# A nanobody against the helical face of a lactose/cellobiose IIA subunit

A phenylalanine stands out from the helices of our target, the lactose/cellobiose-specific IIA subunit of a phosphotransferase system (PTS) from Lactobacillaceae. The starting nanobody gathers several side chains around its ring. Every structure and every effect on binding described here is computed, with nothing measured at the bench.

Target sequence: MEGLEEICFEIISHSGQSKGLLMEAVTDSRAEHPDYSAIETMLKDARDELKVAQKAHLKVLSDFAQSGQGDAVNPLYIHAEDQMMSAEIFLDLLSELITTNKELQEIKQQL

Starting nanobody: QVQLVESGGGLVQPGRSLRLSCAASGYTLLFLDRAWYRQAPGKQRELVASIIGTGDTYYADSVKGRFTISRDNGKNTVYLQMNSLKPEDTAVYYCNVIAYGYWGQGTQVTVSS

Predicted starting complex, target first:
Amino acid sequence: MEGLEEICFEIISHSGQSKGLLMEAVTDSRAEHPDYSAIETMLKDARDELKVAQKAHLKVLSDFAQSGQGDAVNPLYIHAEDQMMSAEIFLDLLSELITTNKELQEIKQQL
Amino acid sequence: QVQLVESGGGLVQPGRSLRLSCAASGYTLLFLDRAWYRQAPGKQRELVASIIGTGDTYYADSVKGRFTISRDNGKNTVYLQMNSLKPEDTAVYYCNVIAYGYWGQGTQVTVSS
Repeated sequence: MEGLEEICFEIISHSGQSKGLLMEAVTDSRAEHPDYSAIETMLKDARDELKVAQKAHLKVLSDFAQSGQGDAVNPLYIHAEDQMMSAEIFLDLLSELITTNKELQEIKQQL
Repeated sequence: QVQLVESGGGLVQPGRSLRLSCAASGYTLLFLDRAWYRQAPGKQRELVASIIGTGDTYYADSVKGRFTISRDNGKNTVYLQMNSLKPEDTAVYYCNVIAYGYWGQGTQVTVSS
């Protein structure tokens, strides 16, 4: 598959950007006066970045299915998949952490 | 909180060399993917070189054979050795921690007679 290296770095880069946005959202959710509208925007942007990585990943899978090249081991592709999976896990877990932080803020305001 | 600081940019004549450095602080980056990007005026930011956790390196076609990415884990620093510089290499160069999308502020490289 021509351009596989370039596509793999698209997957890695957009996965990384998603994780960075999620980490920032978690940090902001712990601020003294969190801006939850801005946090929701960061969460949306993180999901959008992950979708770009997933779309690139789907293109690789489609090309492998048509060419039969999906049987060959490619360490860079394996690395790209593990970076994308880590971003998918971050999205799930850190979204829950942000929800927990929001509930903690509500409790603190009742004290 | 990770901070990335690029250095080593400047004005040089075509055919000369520069070495860029990207020092990281606030987090240990021993096995994270690191990269150099560049952005010329009026152009989109493009990947120049990357070094992944295993130490394997990758380069854009336009810089292969001229540029070398390396890292010094003891100093938490990534380097870009740029040889045989051309006017087309003129850009702001950014280092990046690909795994988390962390960016430096950039260092200007200008190649002109």

Numbering runs sequentially along each chain, without an antibody scheme. That phenylalanine is the target's Phe9, and it meets the binder's framework Leu47, CDR2 residues Ser50, Ile52 and Tyr58, and CDR3 residue Ile98. Each round mutates the working design, the best nanobody so far, and is compared with it.

## CDR2 and the acidic edge

Round 1 changes Thr54 to Ile and Tyr58 to Leu, both in CDR2. Thr54 has no steady partner, while Tyr58 lies against the target's Glu5, Phe9 and Leu76. The variant is predicted to bind more tightly and becomes the working design.

Leu58 meets the target's Glu5, Glu6 and Phe9, and Ile54 makes no lasting contact. The binder's Ile52 and Asp56 now reach the target's Leu76, and its Tyr102 finds Met23, though its Tyr100 loses Lys19. The smaller leucine may let the loop settle closer, but the two mutations share the credit.

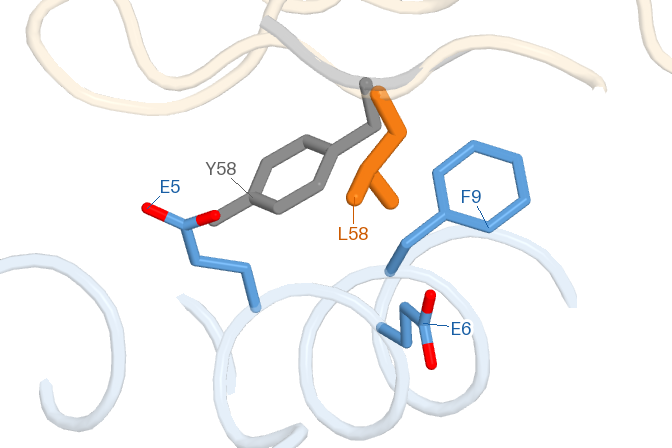
Tyr58 to Leu beside the target's Glu5, Glu6 and Phe9, with the old binder laid onto the new pose (old side chain gray, new one orange, target residues blue). Dashes in these pictures mark polar contacts in a single prediction; only those that persist from model to model count as bonds in the text.

Round 2 pairs Asp56 to Asn with Tyr102 to Asp in CDR3. Asp56 touches the target's Leu76 and sits near the like-charged Glu5, and Tyr102 rests on its Met23. Predicted binding is much weaker, and no reliable pose emerges. Asparagine should ease the repulsion, so the new charge at 102 is a suspect, though an unproven one.

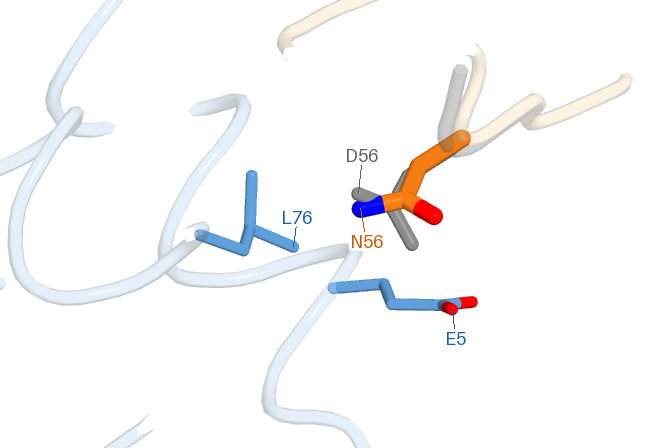
Asp56 to Asn near the target's Glu5 and Leu76, with the variant laid onto the earlier pose.

Round 3 changes the same Asp56, between the target's Glu5 and Leu76, to Val. This design is predicted to bind more tightly, so Val56 carries forward. It nestles against both residues, and the binder's Asp33 gains contact with the target's Ile12. Valine probably helps by removing a negative charge beside a glutamate while offering the leucine a compact, nonpolar partner.

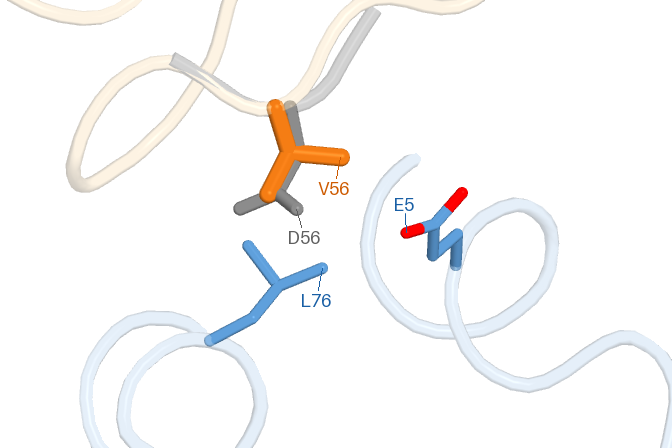
Asp56 to Val with the target's Glu5 and Leu76.

## Around the target's His79 and Phe9

Round 4 brings Asp33 to Gly in CDR1 and Gly53 to Ser in CDR2. Asp33 touches the target's Ile12 and His79 and hydrogen-bonds to the histidine, while Gly53 only grazes Leu76 and His79. The pair is predicted to bind far more weakly, and its placement is uncertain. Glycine cannot supply that side-chain hydrogen bond, and serine may also crowd the loop.

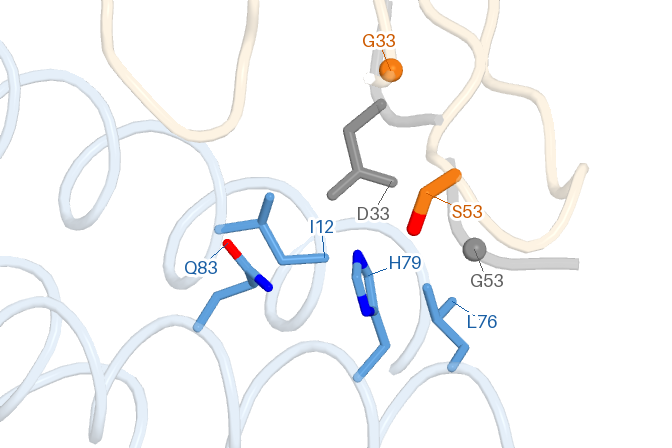
Asp33 to Gly and Gly53 to Ser near the target's Ile12, Leu76, His79 and Gln83.

Round 5 takes Asp33, the partner of the target's His79, to Asn, and changes Ser50, which touches the target's Phe9, to Ala. Modelled binding weakens sharply, with no trustworthy pose. Asparagine keeps the shape of aspartate without its charge, so the charge may matter, although the lost serine hydroxyl could also be responsible.

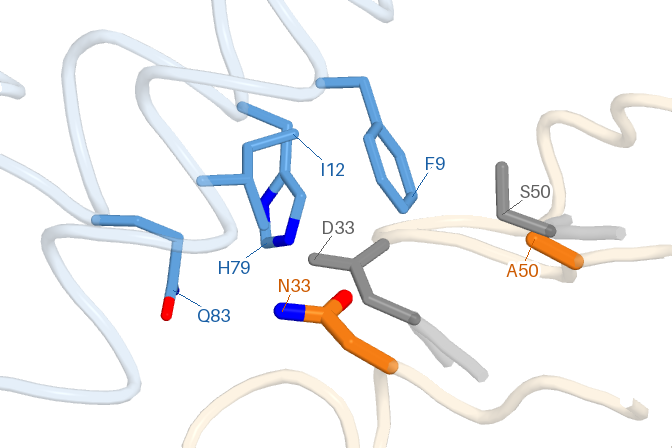
Asp33 to Asn and Ser50 to Ala beside the target's Phe9, Ile12, His79 and Gln83.

In round 6, Ser50 goes to Pro and Ile52 to Thr. Both touch the target's Phe9, and Ile52 also reaches Ile12 and Leu76. The result is predicted to bind much more weakly.

Both new residues still meet Phe9, but Thr52 loses the other partners. The binder's Asp33, Leu47 and Val56 also let go of the target's Ile12, Phe9 and Glu5, respectively. Threonine offers less nonpolar surface and proline may distort the strand, either of which could loosen the patch.

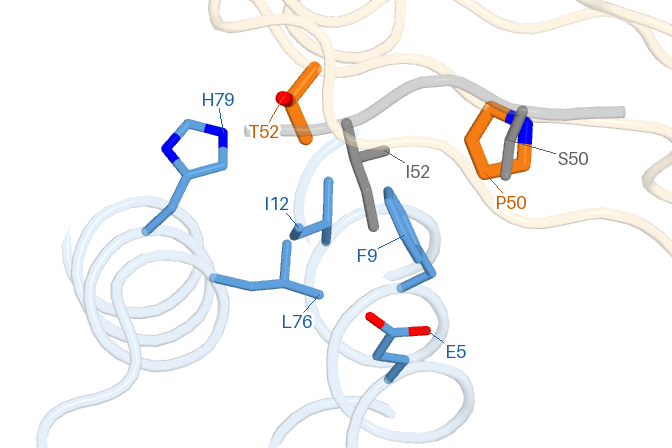
Ser50 to Pro and Ile52 to Thr with the target's Glu5, Phe9, Ile12, Leu76 and His79.

Round 7 changes only Asp33 to Tyr, at the spot against the target's Ile12 and His79. A far weaker interaction is predicted, and the nanobody finds no convincing position. This time the loss belongs to position 33, where a large ring seems a poor substitute for a short, charged hydrogen-bond partner.

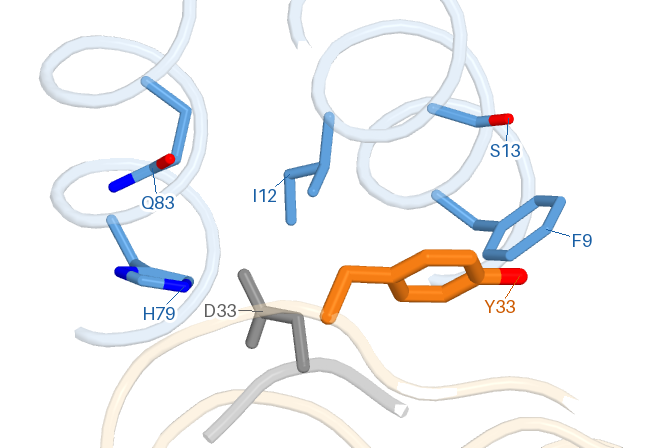
Asp33 to Tyr near the target's Phe9, Ile12, Ser13, His79 and Gln83, with the variant laid onto the earlier pose.

## CDR3 and the center of the site

Round 8 combines Ala99 to Met with Tyr100 to Ala. The backbone of Ala99 hydrogen-bonds to the target's Lys19, and Tyr100 currently leans on its Met23. This variant is predicted to bind far more weakly. Met99 keeps the hydrogen bond and adds the target's Gln83, but Ala100 merely skims Gly16, Lys19 and Gly20. The new contact apparently fails to make up for the missing tyrosine.

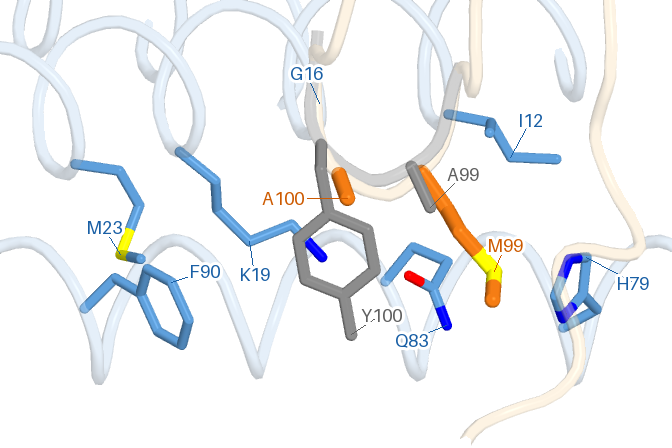
Ala99 to Met and Tyr100 to Ala among the target's Ile12, Gly16, Lys19, Met23, His79, Gln83 and Phe90.

Round 9 changes both Asp33 and Ile52 to Trp. Between them, the old residues cover the target's Phe9, Ile12, Leu76 and His79. Predicted binding falls steeply, leaving no dependable pose. Two bulky indoles probably overfill the center, and the aspartate's hydrogen bond goes too.

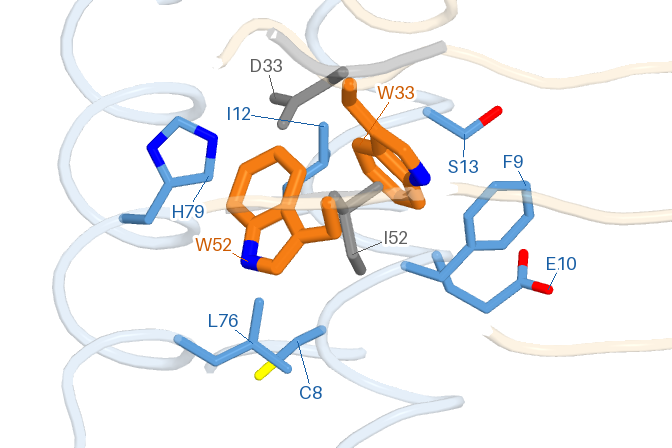
Asp33 to Trp and Ile52 to Trp near the target's Phe9, Ile12, Leu76 and His79, with the variant laid onto the earlier pose.

Round 10 changes Tyr100, still against the target's Met23, to His. The nanobody is predicted to bind more weakly. His100 only brushes the target's Gly16, Lys19 and Gly20, and the binder's Tyr102 loses Met23 as well. The smaller, more polar ring seems unable to cover the same surface.

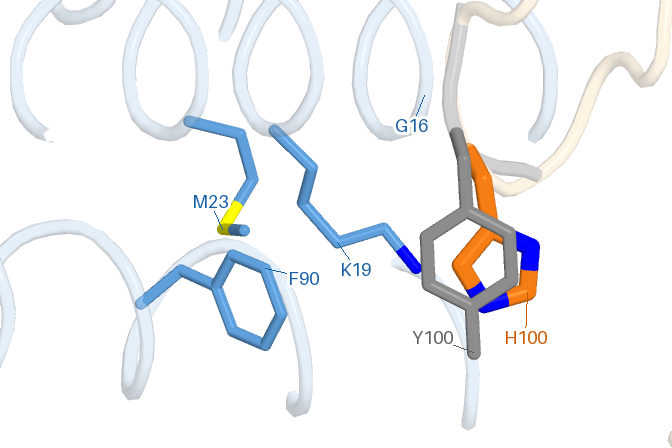
Tyr100 to His with the target's Gly16, Lys19, Met23 and Phe90.

Round 11 introduces Gly101 to Asn and Tyr102 to Ser. Gly101 forms a backbone-to-backbone hydrogen bond with the target's Gly16, and Tyr102 touches its Met23. The pair is predicted to bind more tightly, and both mutations join the working design.

Asn101 trades the hydrogen bond for contact with the target's Gln17, and Ser102 has no steady partner. The binder's Ile54 now reaches the target's Pro75, and its Tyr100 sits against Lys19 and Phe90. A slight reseating may explain the gain, but neither mutation is isolated.

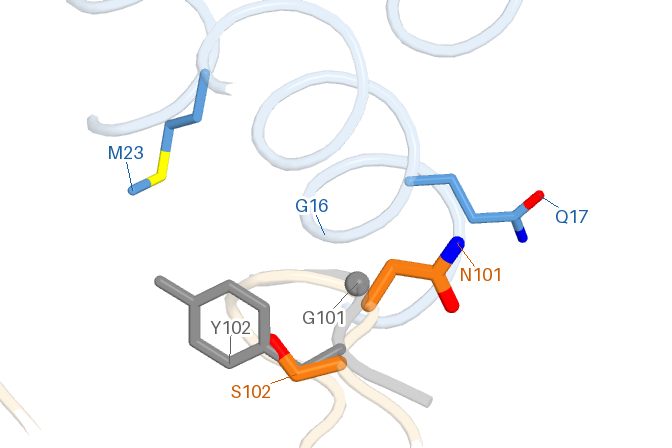
Gly101 to Asn and Tyr102 to Ser beside the target's Gly16, Gln17 and Met23.

Round 12 tries Ala99 to Asp, where the binder's backbone bonds to the target's Lys19. Predicted binding is essentially unchanged, and Ala99 stays. Asp99 makes the same hydrogen bond and gains no salt bridge, which suggests that the main chain does the work here.

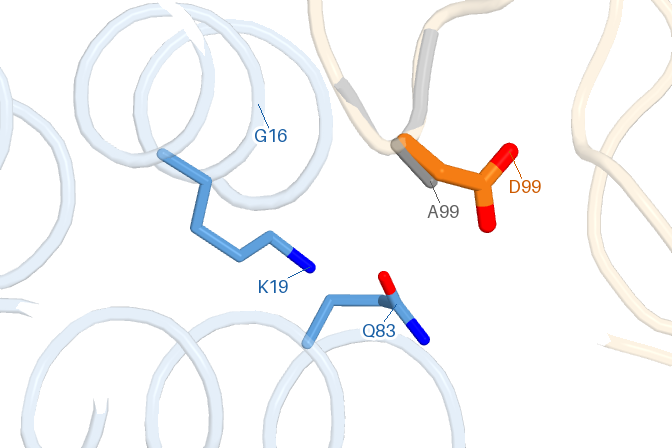
Ala99 to Asp near the target's Gly16, Lys19 and Gln83.

## Across CDR2 and CDR3

Round 13 joins Gly53 to Val with Tyr100 to Phe. Gly53 lies just within reach of the target's Leu76 and His79, and Tyr100 contacts its Lys19 and Phe90. The variant is predicted to bind much more weakly. Val53 presses against His79, while Phe100 shifts to the target's Met23. Crowding at the histidine or loss of the tyrosine hydroxyl could each be the cause.

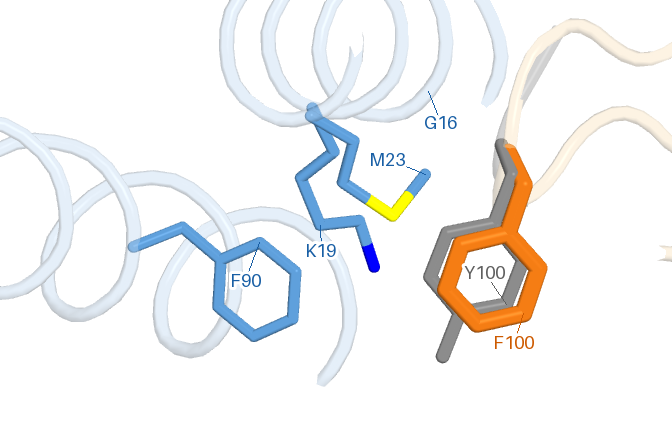
Tyr100 to Phe with the target's Gly16, Lys19, Met23 and Phe90.

Round 14 changes Leu58, which spans the target's Glu5, Glu6 and Phe9, to Ser. Far weaker binding is predicted, with no well-defined pose. Serine is probably too small and polar to cover the phenylalanine and the carbon stems of the glutamates.

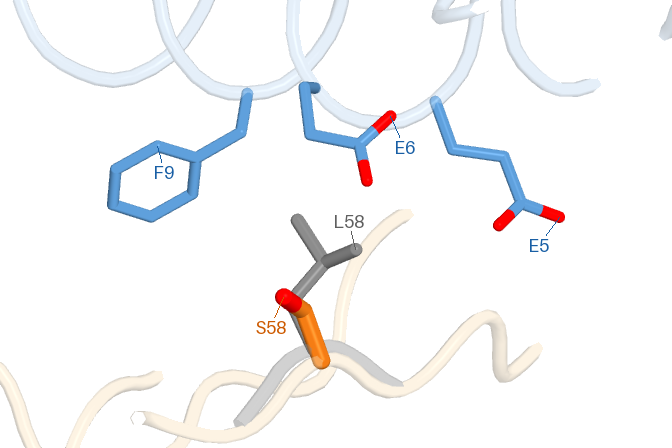
Leu58 to Ser beside the target's Glu5, Glu6 and Phe9, with the variant laid onto the earlier pose.

Round 15 takes Asn101, the neighbor of the target's Gln17, to Thr. This too is predicted to bind far more weakly, and the complex cannot be placed reliably. Threonine branches next to the backbone, so it may resist a loop shape that glycine and asparagine both allow.

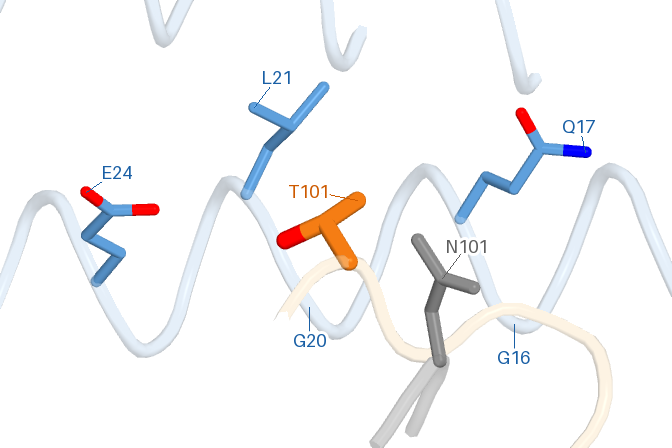
Asn101 to Thr near the target's Gly16, Gln17, Gly20, Leu21 and Glu24, with the variant laid onto the earlier pose.

Round 16 combines Ile52 to Leu with Ala99 to Asp. Ile52 sits among the target's Phe9, Ile12 and Leu76, and Ala99 bonds to its Lys19. The combination is predicted to bind more weakly.

Asp99 keeps its backbone bond, but Leu52 leaves Phe9 and only skirts Ile12, Leu76 and His79. The binder's Ile54 gains His79, while its Asp33, Ser50 and Val56 lose Ile12, Phe9 and Glu5, respectively. Since Asp99 alone makes little difference, leucine's different branching is the likely cause.

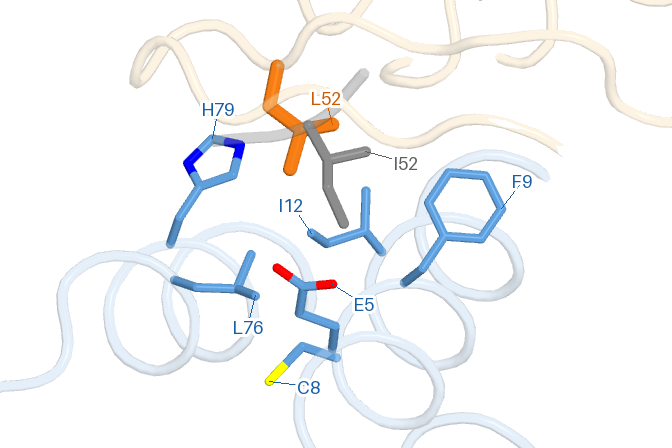
Ile52 to Leu among the target's Glu5, Cys8, Phe9, Ile12, Leu76 and His79.

Round 17 changes Val56 to Ile and Tyr100 to Phe. Val56 touches the target's Glu5 and Leu76, and Tyr100 its Lys19 and Phe90. Modelled binding is much weaker, and no credible pose appears. Both variants containing Phe100 fare badly, hinting that the hydroxyl matters, though each has a second mutation.

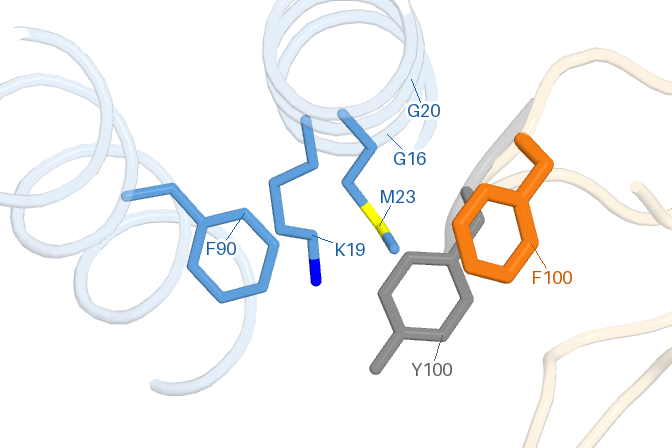
Tyr100 to Phe near the target's Gly16, Lys19, Gly20, Met23 and Phe90.

Round 18 pairs Val56 to Ile, again by the target's Glu5 and Leu76, with Ala99 to Asp, by its Lys19. This design is predicted to bind more weakly. Both positions keep their partners, so the contacts do not explain the drop. With Asp99 about neutral alone, isoleucine may simply be too large.

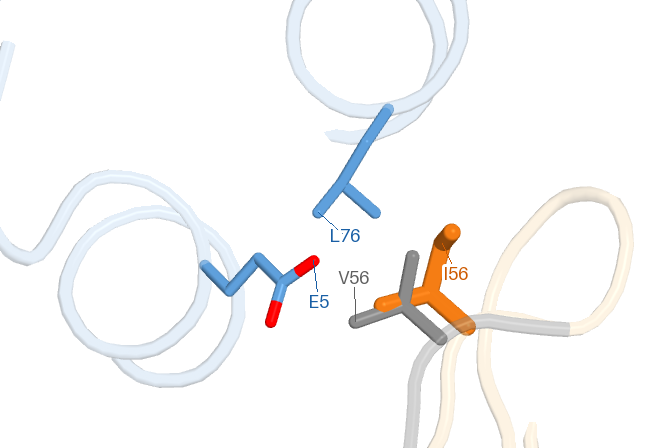
Val56 to Ile with the target's Glu5 and Leu76.

## The assembled interface

The best design is the one from round 11, carrying Thr54 to Ile, Asp56 to Val, Tyr58 to Leu, Gly101 to Asn and Tyr102 to Ser. It is predicted to bind far more tightly than the starting nanobody, with moderate confidence in the modelled interface.

Final nanobody: QVQLVESGGGLVQPGRSLRLSCAASGYTLLFLDRAWYRQAPGKQRELVASIIGIGVTLYADSVKGRFTISRDNGKNTVYLQMNSLKPEDTAVYYCNVIAYNSWGQGTQVTVSS

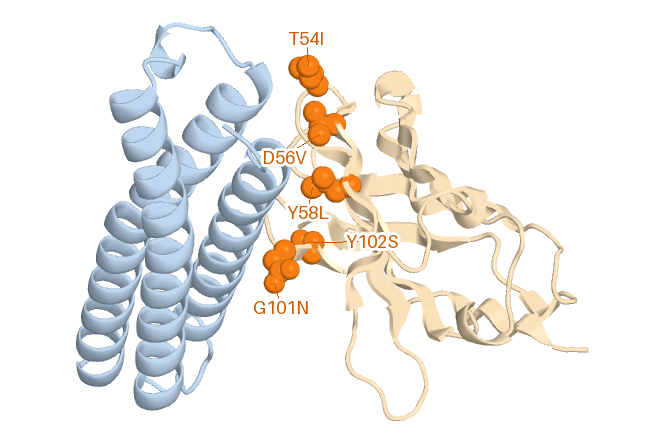
The whole final complex, with the target pale blue, the binder pale orange and side chains that differ from the start as orange spheres.

## What this target wants

The predictions favor a closely fitted, largely nonpolar cover for the target's Phe9, Ile12 and Leu76. The binder supplies it with Ile52, a compact Val56 and Leu58, supported by Leu47, Ser50 and Ile98, whose individual contributions remain untested. Shape appears to count as much as hydrophobicity, since even leucine at 52 or isoleucine at 56 accompanies weaker predicted binding.

Around that core, the predictions favor binder Asp33 hydrogen-bonded to the target's His79, Tyr100 against Lys19 and Phe90, and Asn101 beside Gln17. Position 99 contributes through its backbone and accepts alanine or aspartate. Glycine is the cautious choice at 53, where replacements appear only in pairs.

They disfavor a negative charge at 56 beside the target's Glu5, bulky rings at 33, a small polar residue at 58, smaller side chains at 100 and threonine at 101.